A glutamate on one of the target's helices sits in the middle of this binding site, ringed by antibody side chains. The target is a helix-turn-helix domain-containing protein from Enterobacterales, and the binder is an antibody Fv. Nothing here has been measured: every structure and outcome is computed.

Target sequence: MSSQNLTEKAVKAAGKSLSEVARRFGFRSTQSVANWVINNQVPSERVLQLCELGCWSVTPHELRPDIYPNPSDGLPEEPLKTNVSAA

Starting design: VH: QITLKESGPTLVKPTQTLTLTCSFSGFSLSSGKAYIGWIRQPPGKALEWLALILAYGFEEHTTSLKTRLTISKDTSKNQVVLTMTNMDPVDTATYYCARALYLRDSGTPILQIWGQGTTVTVSS VL: ELVLTQPPSVSAAPGQKVTISCSGSSSNVGSLYISWYQQLPGTAPKLLIYDNNKRHSGIPDRFSGSKSGTSATLGITGLQTGDEADYYCGTFDRSSHSFVFGGGTELTVL

Backbone model:
């Protein structure tokens, strides 16, 4: 079993400390973020927010493959050609 | 075609609050795939990034101006609003908004398409 | 805090090649992805190069980018008088959650 905690990795990418990450989410304490790490599980409604804050270094698929079953699920589309020509 | 346009006052007195609106077409904030950045350029000087509003609800601000900047978005109007408090003559600049894009390979945003800019003078 | 340093000016004759450097203030530039922007006189900046070496749509192949170590380089071959502009490098630093521009380089085509 890998000892890697992908939730912990995502939280570390999102901020320098649990208290910083909690502050970005508007939480009154670190308890919610700490519980995500302890349980290695991010609530479904927080997955995209956490990934975005961490600059997508951990993907929604990596955090919650039960919700995002394909590797690119939940990622912003990279529409360089499409968006340049979009109407 | 994707376009952006900045609007707001061209003259502001010191200590006043500047409010600038970025209006855009050809893409939607509700798509979850676009970021909007704000950049300024004092006359004859380099570009200075101010802020980035993220697709899923977070904002990033340049550290030196963090306490003075607020960004809000109105997805129904397809607009982003920058508010900058306590203006000073050193804040005289051309202000740009730009469409930023997330790049999957690098995981970082780039400033893909820029508005024409609006010049704001801060003078007593 | 990351600082990107560019030469203040460069010049070359029409038809020649020029390079513009962008050096980071710390060794972490080696892991960053650099973008390049052109600002023609009196106009808004335009994206030229992203992810160090990829051209944005519509940018001619005489514009190129590369990165080696802690330095990135914009190359322009077959210089035209219409290339006379300011050029900026930029990057998003994940550790500081900040976008950073270089100081800009004024290209003169003589």
């Amino acid at each position: 079993m890998s000892s890697q905690n992908l939730t912990e990795k995502a939280v570390k990418a999102a901020g320098k400390s649990l208290s910083e990450v909690a502050r970005r989410f508007g939480f009154r304490s670190t308890q919610s973020v700490a519980n995500w790490v302890i349980n290695n599980q991010v609530p479904s409604e927080r997955v995209l927010q956490l990934c975005e804050l961490g600059c997508w270094s951990v993907t929604p698929h990596e955090l919650r493959p039960d919700i995002y079953p394909n590797p690119s699920d939940g990622l912003p589309e990279e529409p360089l050609k499409t968006n340049v020509s979009a109407a | 075609q994707i376009t952006l346009k900045e609007s707001g006052p061209t003259l502001v007195k010191p200590t006043q609050t500047l409010t600038l609106t970025c209006s855009f077409s050809g893409f939607s904030l509700s798509s979850g795939k676009a970021y909007i950045g704000w950049i300024r350029q004092p006359p004859g000087k380099a570009l200075e990034w101010l802020a980035l509003i993220l697709a899923y609800g977070f904002e990033e601000h340049t550290t030196s101006l963090k306490t003075r900047l607020t960004i809000s978005k109105d997805t129904s109007k397809n607009q982003v609003v920058l508010t900058m408090t306590n203006m000073d003559p050193v804040d005289t600049a051309t202000y740009y908004c730009a469409r930023a894009l997330y790049l999957r390979d690098s995981g970082t945003p780039i400033l893909q398409i820029w508005g024409q800019g609006t010049t704001v003078t801060v003078s007593s | 805090e990351l600082v990107l340093t560019q030469p203040p000016s460069v010049s070359a004759a029409p038809g020649q090649k020029v390079t513009i450097s962008c050096s980071g203030s710390s060794s972490n530039v080696g892991s960053l992805y650099i973008s390049w922007y052109q600002q023609l006189p009196g106009t808004a900046p335009k994206l030229l190069i992203y992810d160090n070496n990829k051209r944005h749509s519509g940018i001619p192949d005489r514009f190129s980018g590369s990165k080696s170590g802690t330095s990135a380089t914009l190359g322009i071959t077959g210089l035209q008088t219409g290339d006379e502009a300011d050029y900026y490098c930029g990057t998003f630093d994940r550790s500081s959650h900040s976008f950073v521009f270089g100081g800009g380089t004024e290209l003169t085509v003589l």

HC and LC mark the antibody's heavy and light chains, each numbered sequentially. At the start, the second HC loop covers target Glu52 and its neighbors, while the third reaches target Trp56 and the stretch from Pro76 to Pro79. Each design is built on the best so far, called the reference, and compared with it.

Problem: What happens with asparagine in place of HC Lys33 and valine in place of HC Tyr56?

Solution: The design ranks far worse. The lysine forms a salt bridge with target Glu77, and the tyrosine lies against target Leu48, Glu52 and Trp56. Shorter side chains may not reach these partners, but the variant cannot be placed reliably, so its contacts are unknown.

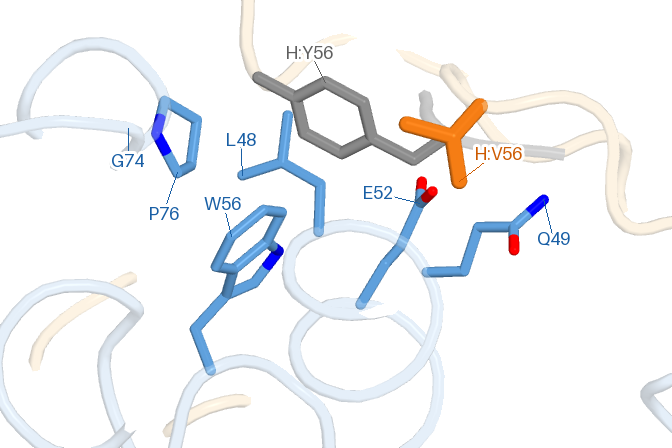
Valine (orange) in place of HC Tyr56 (gray), with target residues including Leu48, Glu52 and Trp56 (blue). Here and below, any dashes link polar atoms that lie close in one sampled model; only those that persist from model to model count as bonds in the text.

Problem: How about serine in place of HC Gly32 and lysine in place of HC Gly107?

Solution: This is a predicted gain, and both enter the reference. Where glycine only grazes target Cys55, the lysine hydrogen bonds to the backbone of target Trp56. The serine stays peripheral. HC Tyr56 gains a bond to the target Gly74 backbone and HC Arg104 meets target Leu75, while HC Lys33 loses its salt bridge. The new contacts plausibly outweigh that loss, though neither substitution can be credited alone.

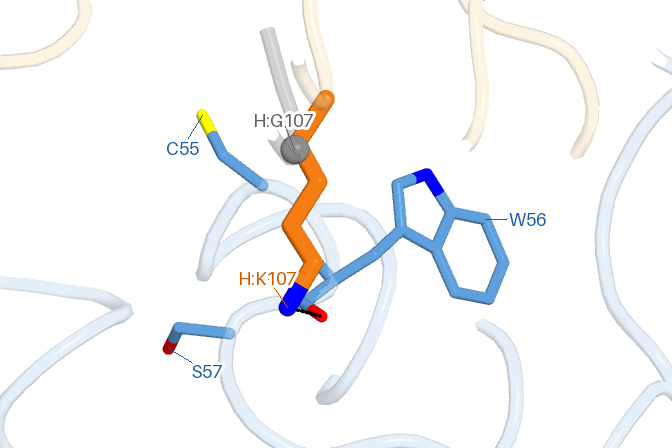
Lysine in place of HC Gly107, with target Cys55, Trp56 and Ser57.

Problem: What comes of serine in place of HC Phe58 and asparagine in place of LC Arg94?

Solution: The calculation disfavors the pair. The phenyl ring nestles among target Arg24, Phe25, Gln49 and Leu53, whereas serine offers just a hydrogen bond to Gln49. LC position 94 touches target Cys55 either way, making the missing ring the likelier cause.

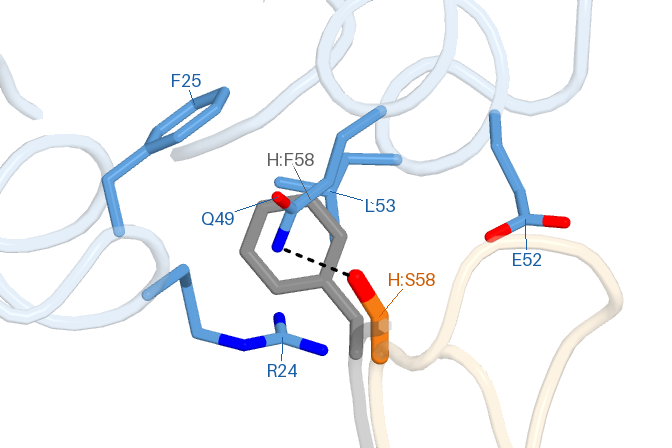
Serine in place of HC Phe58, with target Arg24, Phe25, Gln49 and Leu53.

Problem: How does the design fare with tyrosine in place of HC Ala55 and phenylalanine in place of HC Glu60?

Solution: It ranks better and becomes the reference. HC position 55 keeps its backbone hydrogen bond to target Glu52. HC position 60 trades a salt bridge with target Arg24 for packing against Arg24, Leu53 and Cys55, and nearby tyrosines adjust their contacts. Covering nonpolar surface may be worth more than the charge pair, although the two substitutions are not separated.

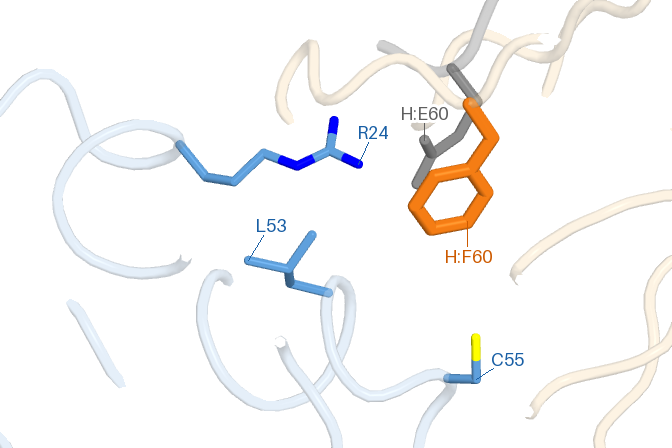
Phenylalanine in place of HC Glu60, with target Arg24, Leu53 and Cys55.

Problem: What about glutamate in place of HC Phe60, together with glycine in place of HC Tyr102?

Solution: The predicted loss is large. The salt bridge to target Arg24 returns at the expense of the ring's packing, and glycine cannot cover target Trp56 and Pro76 as tyrosine does. The antibody also shifts. Losing either ring could contribute.

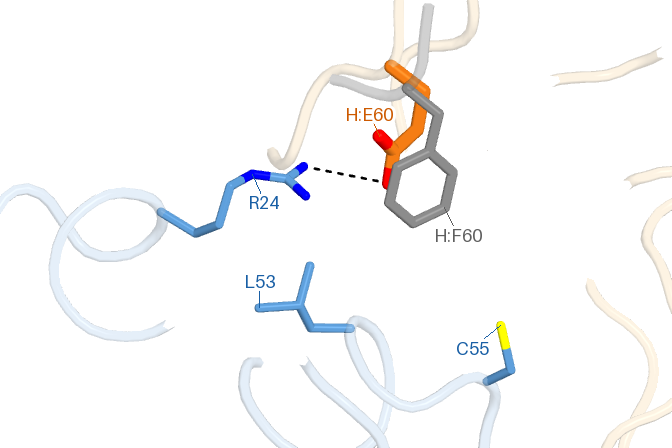
Glutamate in place of HC Phe60, with target Arg24, Leu53 and Cys55.

Problem: What does arginine do in place of HC Lys33?

Solution: It is predicted to be helpful and is carried forward. The lysine now merely brushes target Leu48 and Gly74, while arginine hydrogen bonds to the Gly74 backbone. Its longer reach and additional donors probably make that possible. HC Arg104 lets go of target Leu75.

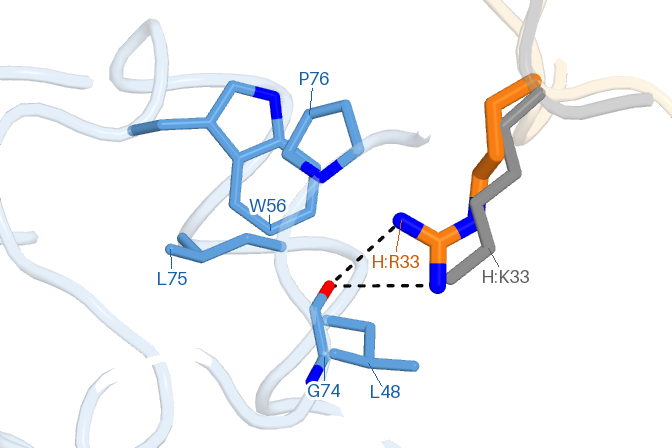
Arginine in place of HC Lys33, with target Leu48, Trp56 and Gly74.

Problem: How is glycine received in place of HC Leu54?

Solution: The calculation strongly disfavors it. Leucine rests against target Glu52, which glycine hardly reaches. The antibody moves, and HC Phe60 loses its packing with target Arg24. A gap at the center of the site, or a floppier loop, could explain the result.

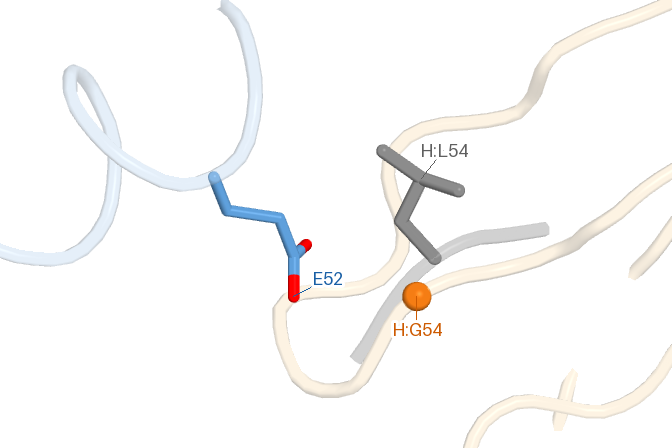
Glycine in place of HC Leu54, with target Glu52.

Problem: What follows from methionine in place of HC Leu54 and serine in place of HC Phe58?

Solution: Together they are expected to hurt. Methionine preserves the packing against target Glu52, but serine only skims the patch that phenylalanine fills. The shifted antibody gains a salt bridge from HC Arg99 to target Glu78, apparently too little to compensate.

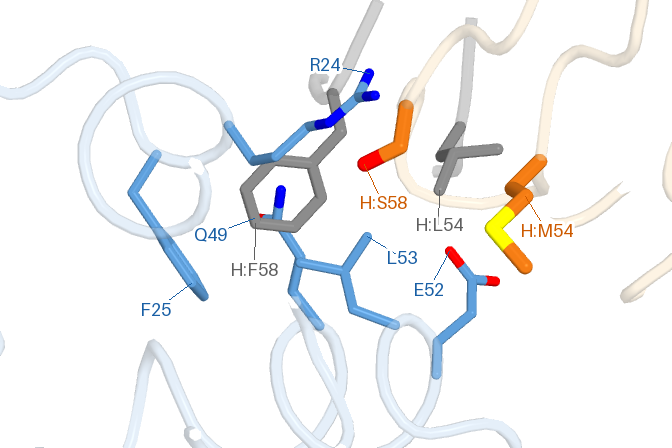
Methionine in place of HC Leu54 and serine in place of HC Phe58, with target Arg24, Gln49, Glu52 and Leu53.

Problem: And leucine in place of HC Tyr56, with serine in place of HC Phe58?

Solution: This design ranks worse. Leucine keeps the tyrosine's contacts with target Leu48, Gln49 and Glu52. Serine swaps broad packing for a hydrogen bond to target Gln49, and the binding position changes, so suspicion again falls on the serine.

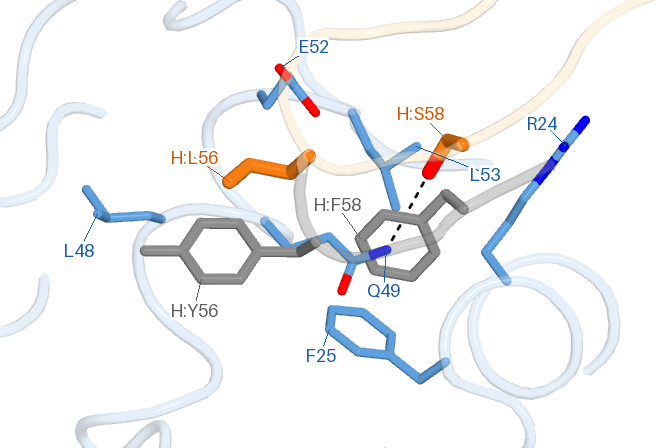
Leucine in place of HC Tyr56 and serine in place of HC Phe58, with target Phe25, Leu48, Gln49 and Glu52.

Problem: What is the effect of asparagine in place of HC Tyr35?

Solution: It is predicted to be very harmful. The tyrosine leans on target Glu52, and without it the model finds no trustworthy arrangement of the complex. Asparagine may be too short and polar for the job.

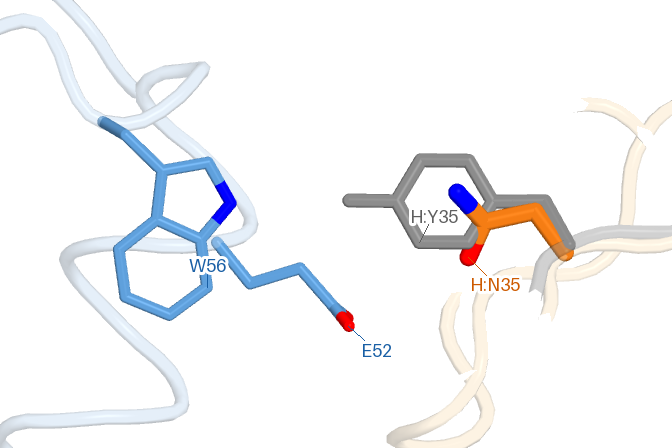
Asparagine in place of HC Tyr35, overlaid on the reference's pose, with target Glu52 and Trp56.

Problem: How does phenylalanine fare in place of HC Pro109?

Solution: It is predicted to be harmless but no better, so the reference stands. Proline makes no lasting target contact, whereas the new ring meets target Trp56. Among other rearrangements, HC Tyr35 moves from target Glu52 to Trp56 and HC Phe60 from target Arg24 to Cys55. Gains and losses seem to cancel.

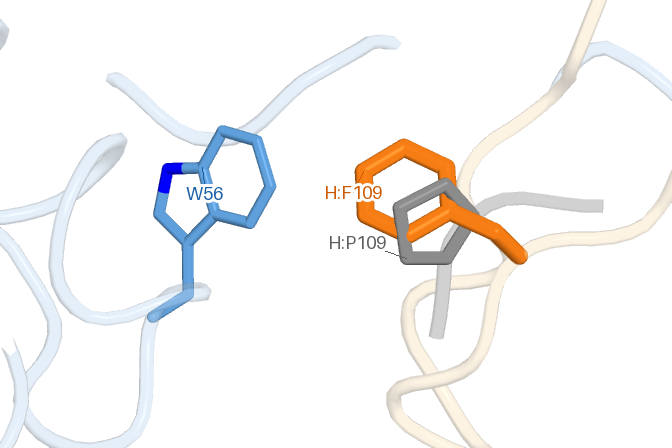
Phenylalanine in place of HC Pro109, with target Trp56.

Problem: What about isoleucine in place of HC Ala34 and proline in place of HC Glu59?

Solution: The pair ranks far worse. The glutamate's backbone hydrogen bond to target Arg24 disappears, perhaps because proline lacks an amide hydrogen and restricts the backbone's shape. HC position 34 has no stable target contact in either form, though the bulkier isoleucine could disturb the antibody's own packing.

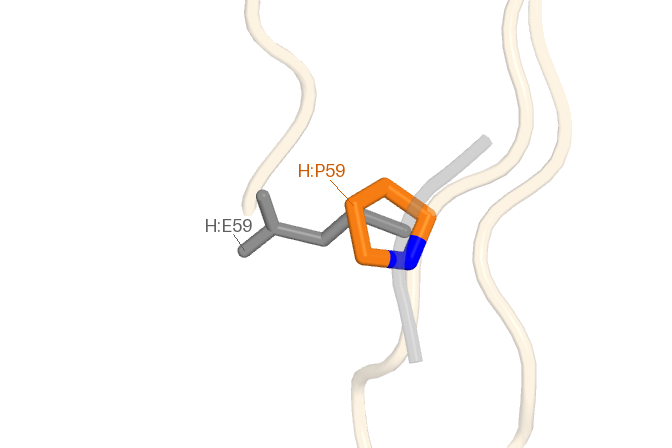
Proline in place of HC Glu59, with no target residue near enough to show.

Problem: Where do serine in place of HC Phe58 and aspartate in place of HC Gln112 lead?

Solution: They bring a predicted loss. Serine retains only glancing contact with target Arg24 and Leu53, aspartate gives up a faint touch on target Leu80, and the antibody shifts. The lost ring is the common thread with earlier pairings.

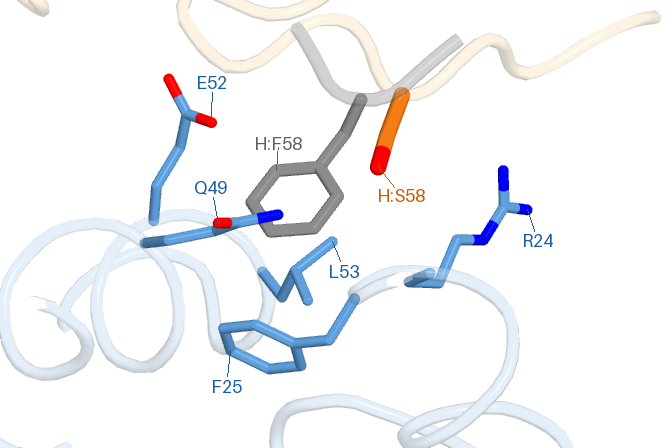
Serine in place of HC Phe58, with target Arg24, Phe25, Gln49 and Leu53.

Problem: What happens with asparagine in place of HC Tyr35 and histidine in place of LC Arg94?

Solution: The combination is expected to hurt badly. Histidine maintains the contact with target Cys55, but asparagine scarcely reaches target Glu52. Since this asparagine ranks far worse on its own, it probably accounts for the loss.

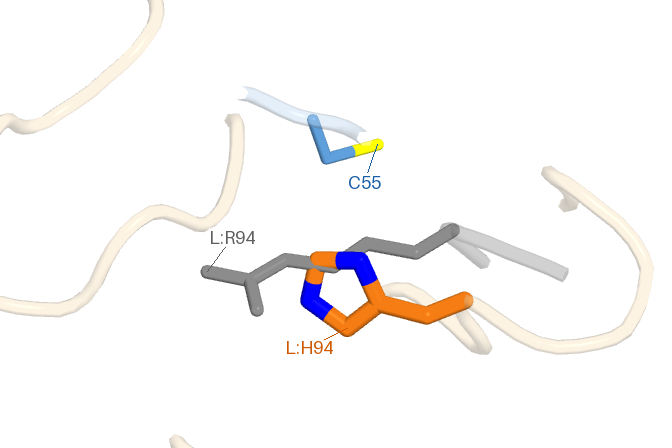
Histidine in place of LC Arg94, with target Cys55.

Problem: What does glycine do in place of HC Arg104?

Solution: It is disfavored by the calculation. Arginine's long side chain lies along target Glu78 and Leu80, with a charge that suits this acidic stretch. Glycine makes a backbone hydrogen bond to Glu78 as the antibody moves, seemingly a poor exchange.

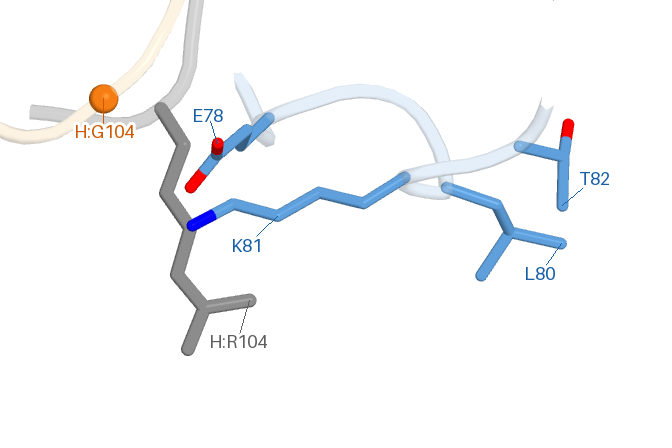
Glycine in place of HC Arg104, with target Glu78, Leu80, Lys81 and Thr82.

The best design overall ranks far better than the start and has a confidently predicted interface. Its substitutions are all in the HC: serine in place of Gly32, arginine in place of Lys33, tyrosine in place of Ala55, phenylalanine in place of Glu60 and lysine in place of Gly107.

Final design: VH: QITLKESGPTLVKPTQTLTLTCSFSGFSLSSSRAYIGWIRQPPGKALEWLALILYYGFEFHTTSLKTRLTISKDTSKNQVVLTMTNMDPVDTATYYCARALYLRDSKTPILQIWGQGTTVTVSS VL: ELVLTQPPSVSAAPGQKVTISCSGSSSNVGSLYISWYQQLPGTAPKLLIYDNNKRHSGIPDRFSGSKSGTSATLGITGLQTGDEADYYCGTFDRSSHSFVFGGGTELTVL

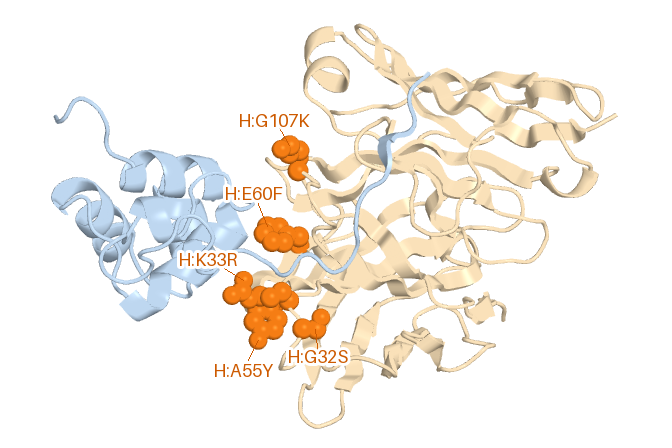
The final complex, with the target pale blue, the antibody pale orange and the substituted side chains as orange spheres.

The predictions favor substantial side chains around target Glu52, supplied by HC Tyr35, Leu54 and Tyr56, and aromatic rings at HC positions 58 and 60 over target Arg24 and Leu53. Single substitutions support HC Tyr35 and Leu54. The case for the others, and for HC Tyr102 against target Trp56 and Pro76, rests on paired changes.

Along the target's loops, the calculation prefers long, positive side chains: HC Arg33 bonding to the target backbone, HC Arg104 beside target Glu78, and possibly HC Lys107. The LC adds modelled contacts, with Arg94 and His97 at target Cys55 and its second loop along target Thr82 to Ser85, though their value is not isolated.

The changes to avoid, by these predictions, are shrinking the central packing residues to glycine or small polar side chains and, probably, putting proline at HC position 59. On this surface, a new hydrogen bond or salt bridge is not expected to repay the loss of a well-seated side chain.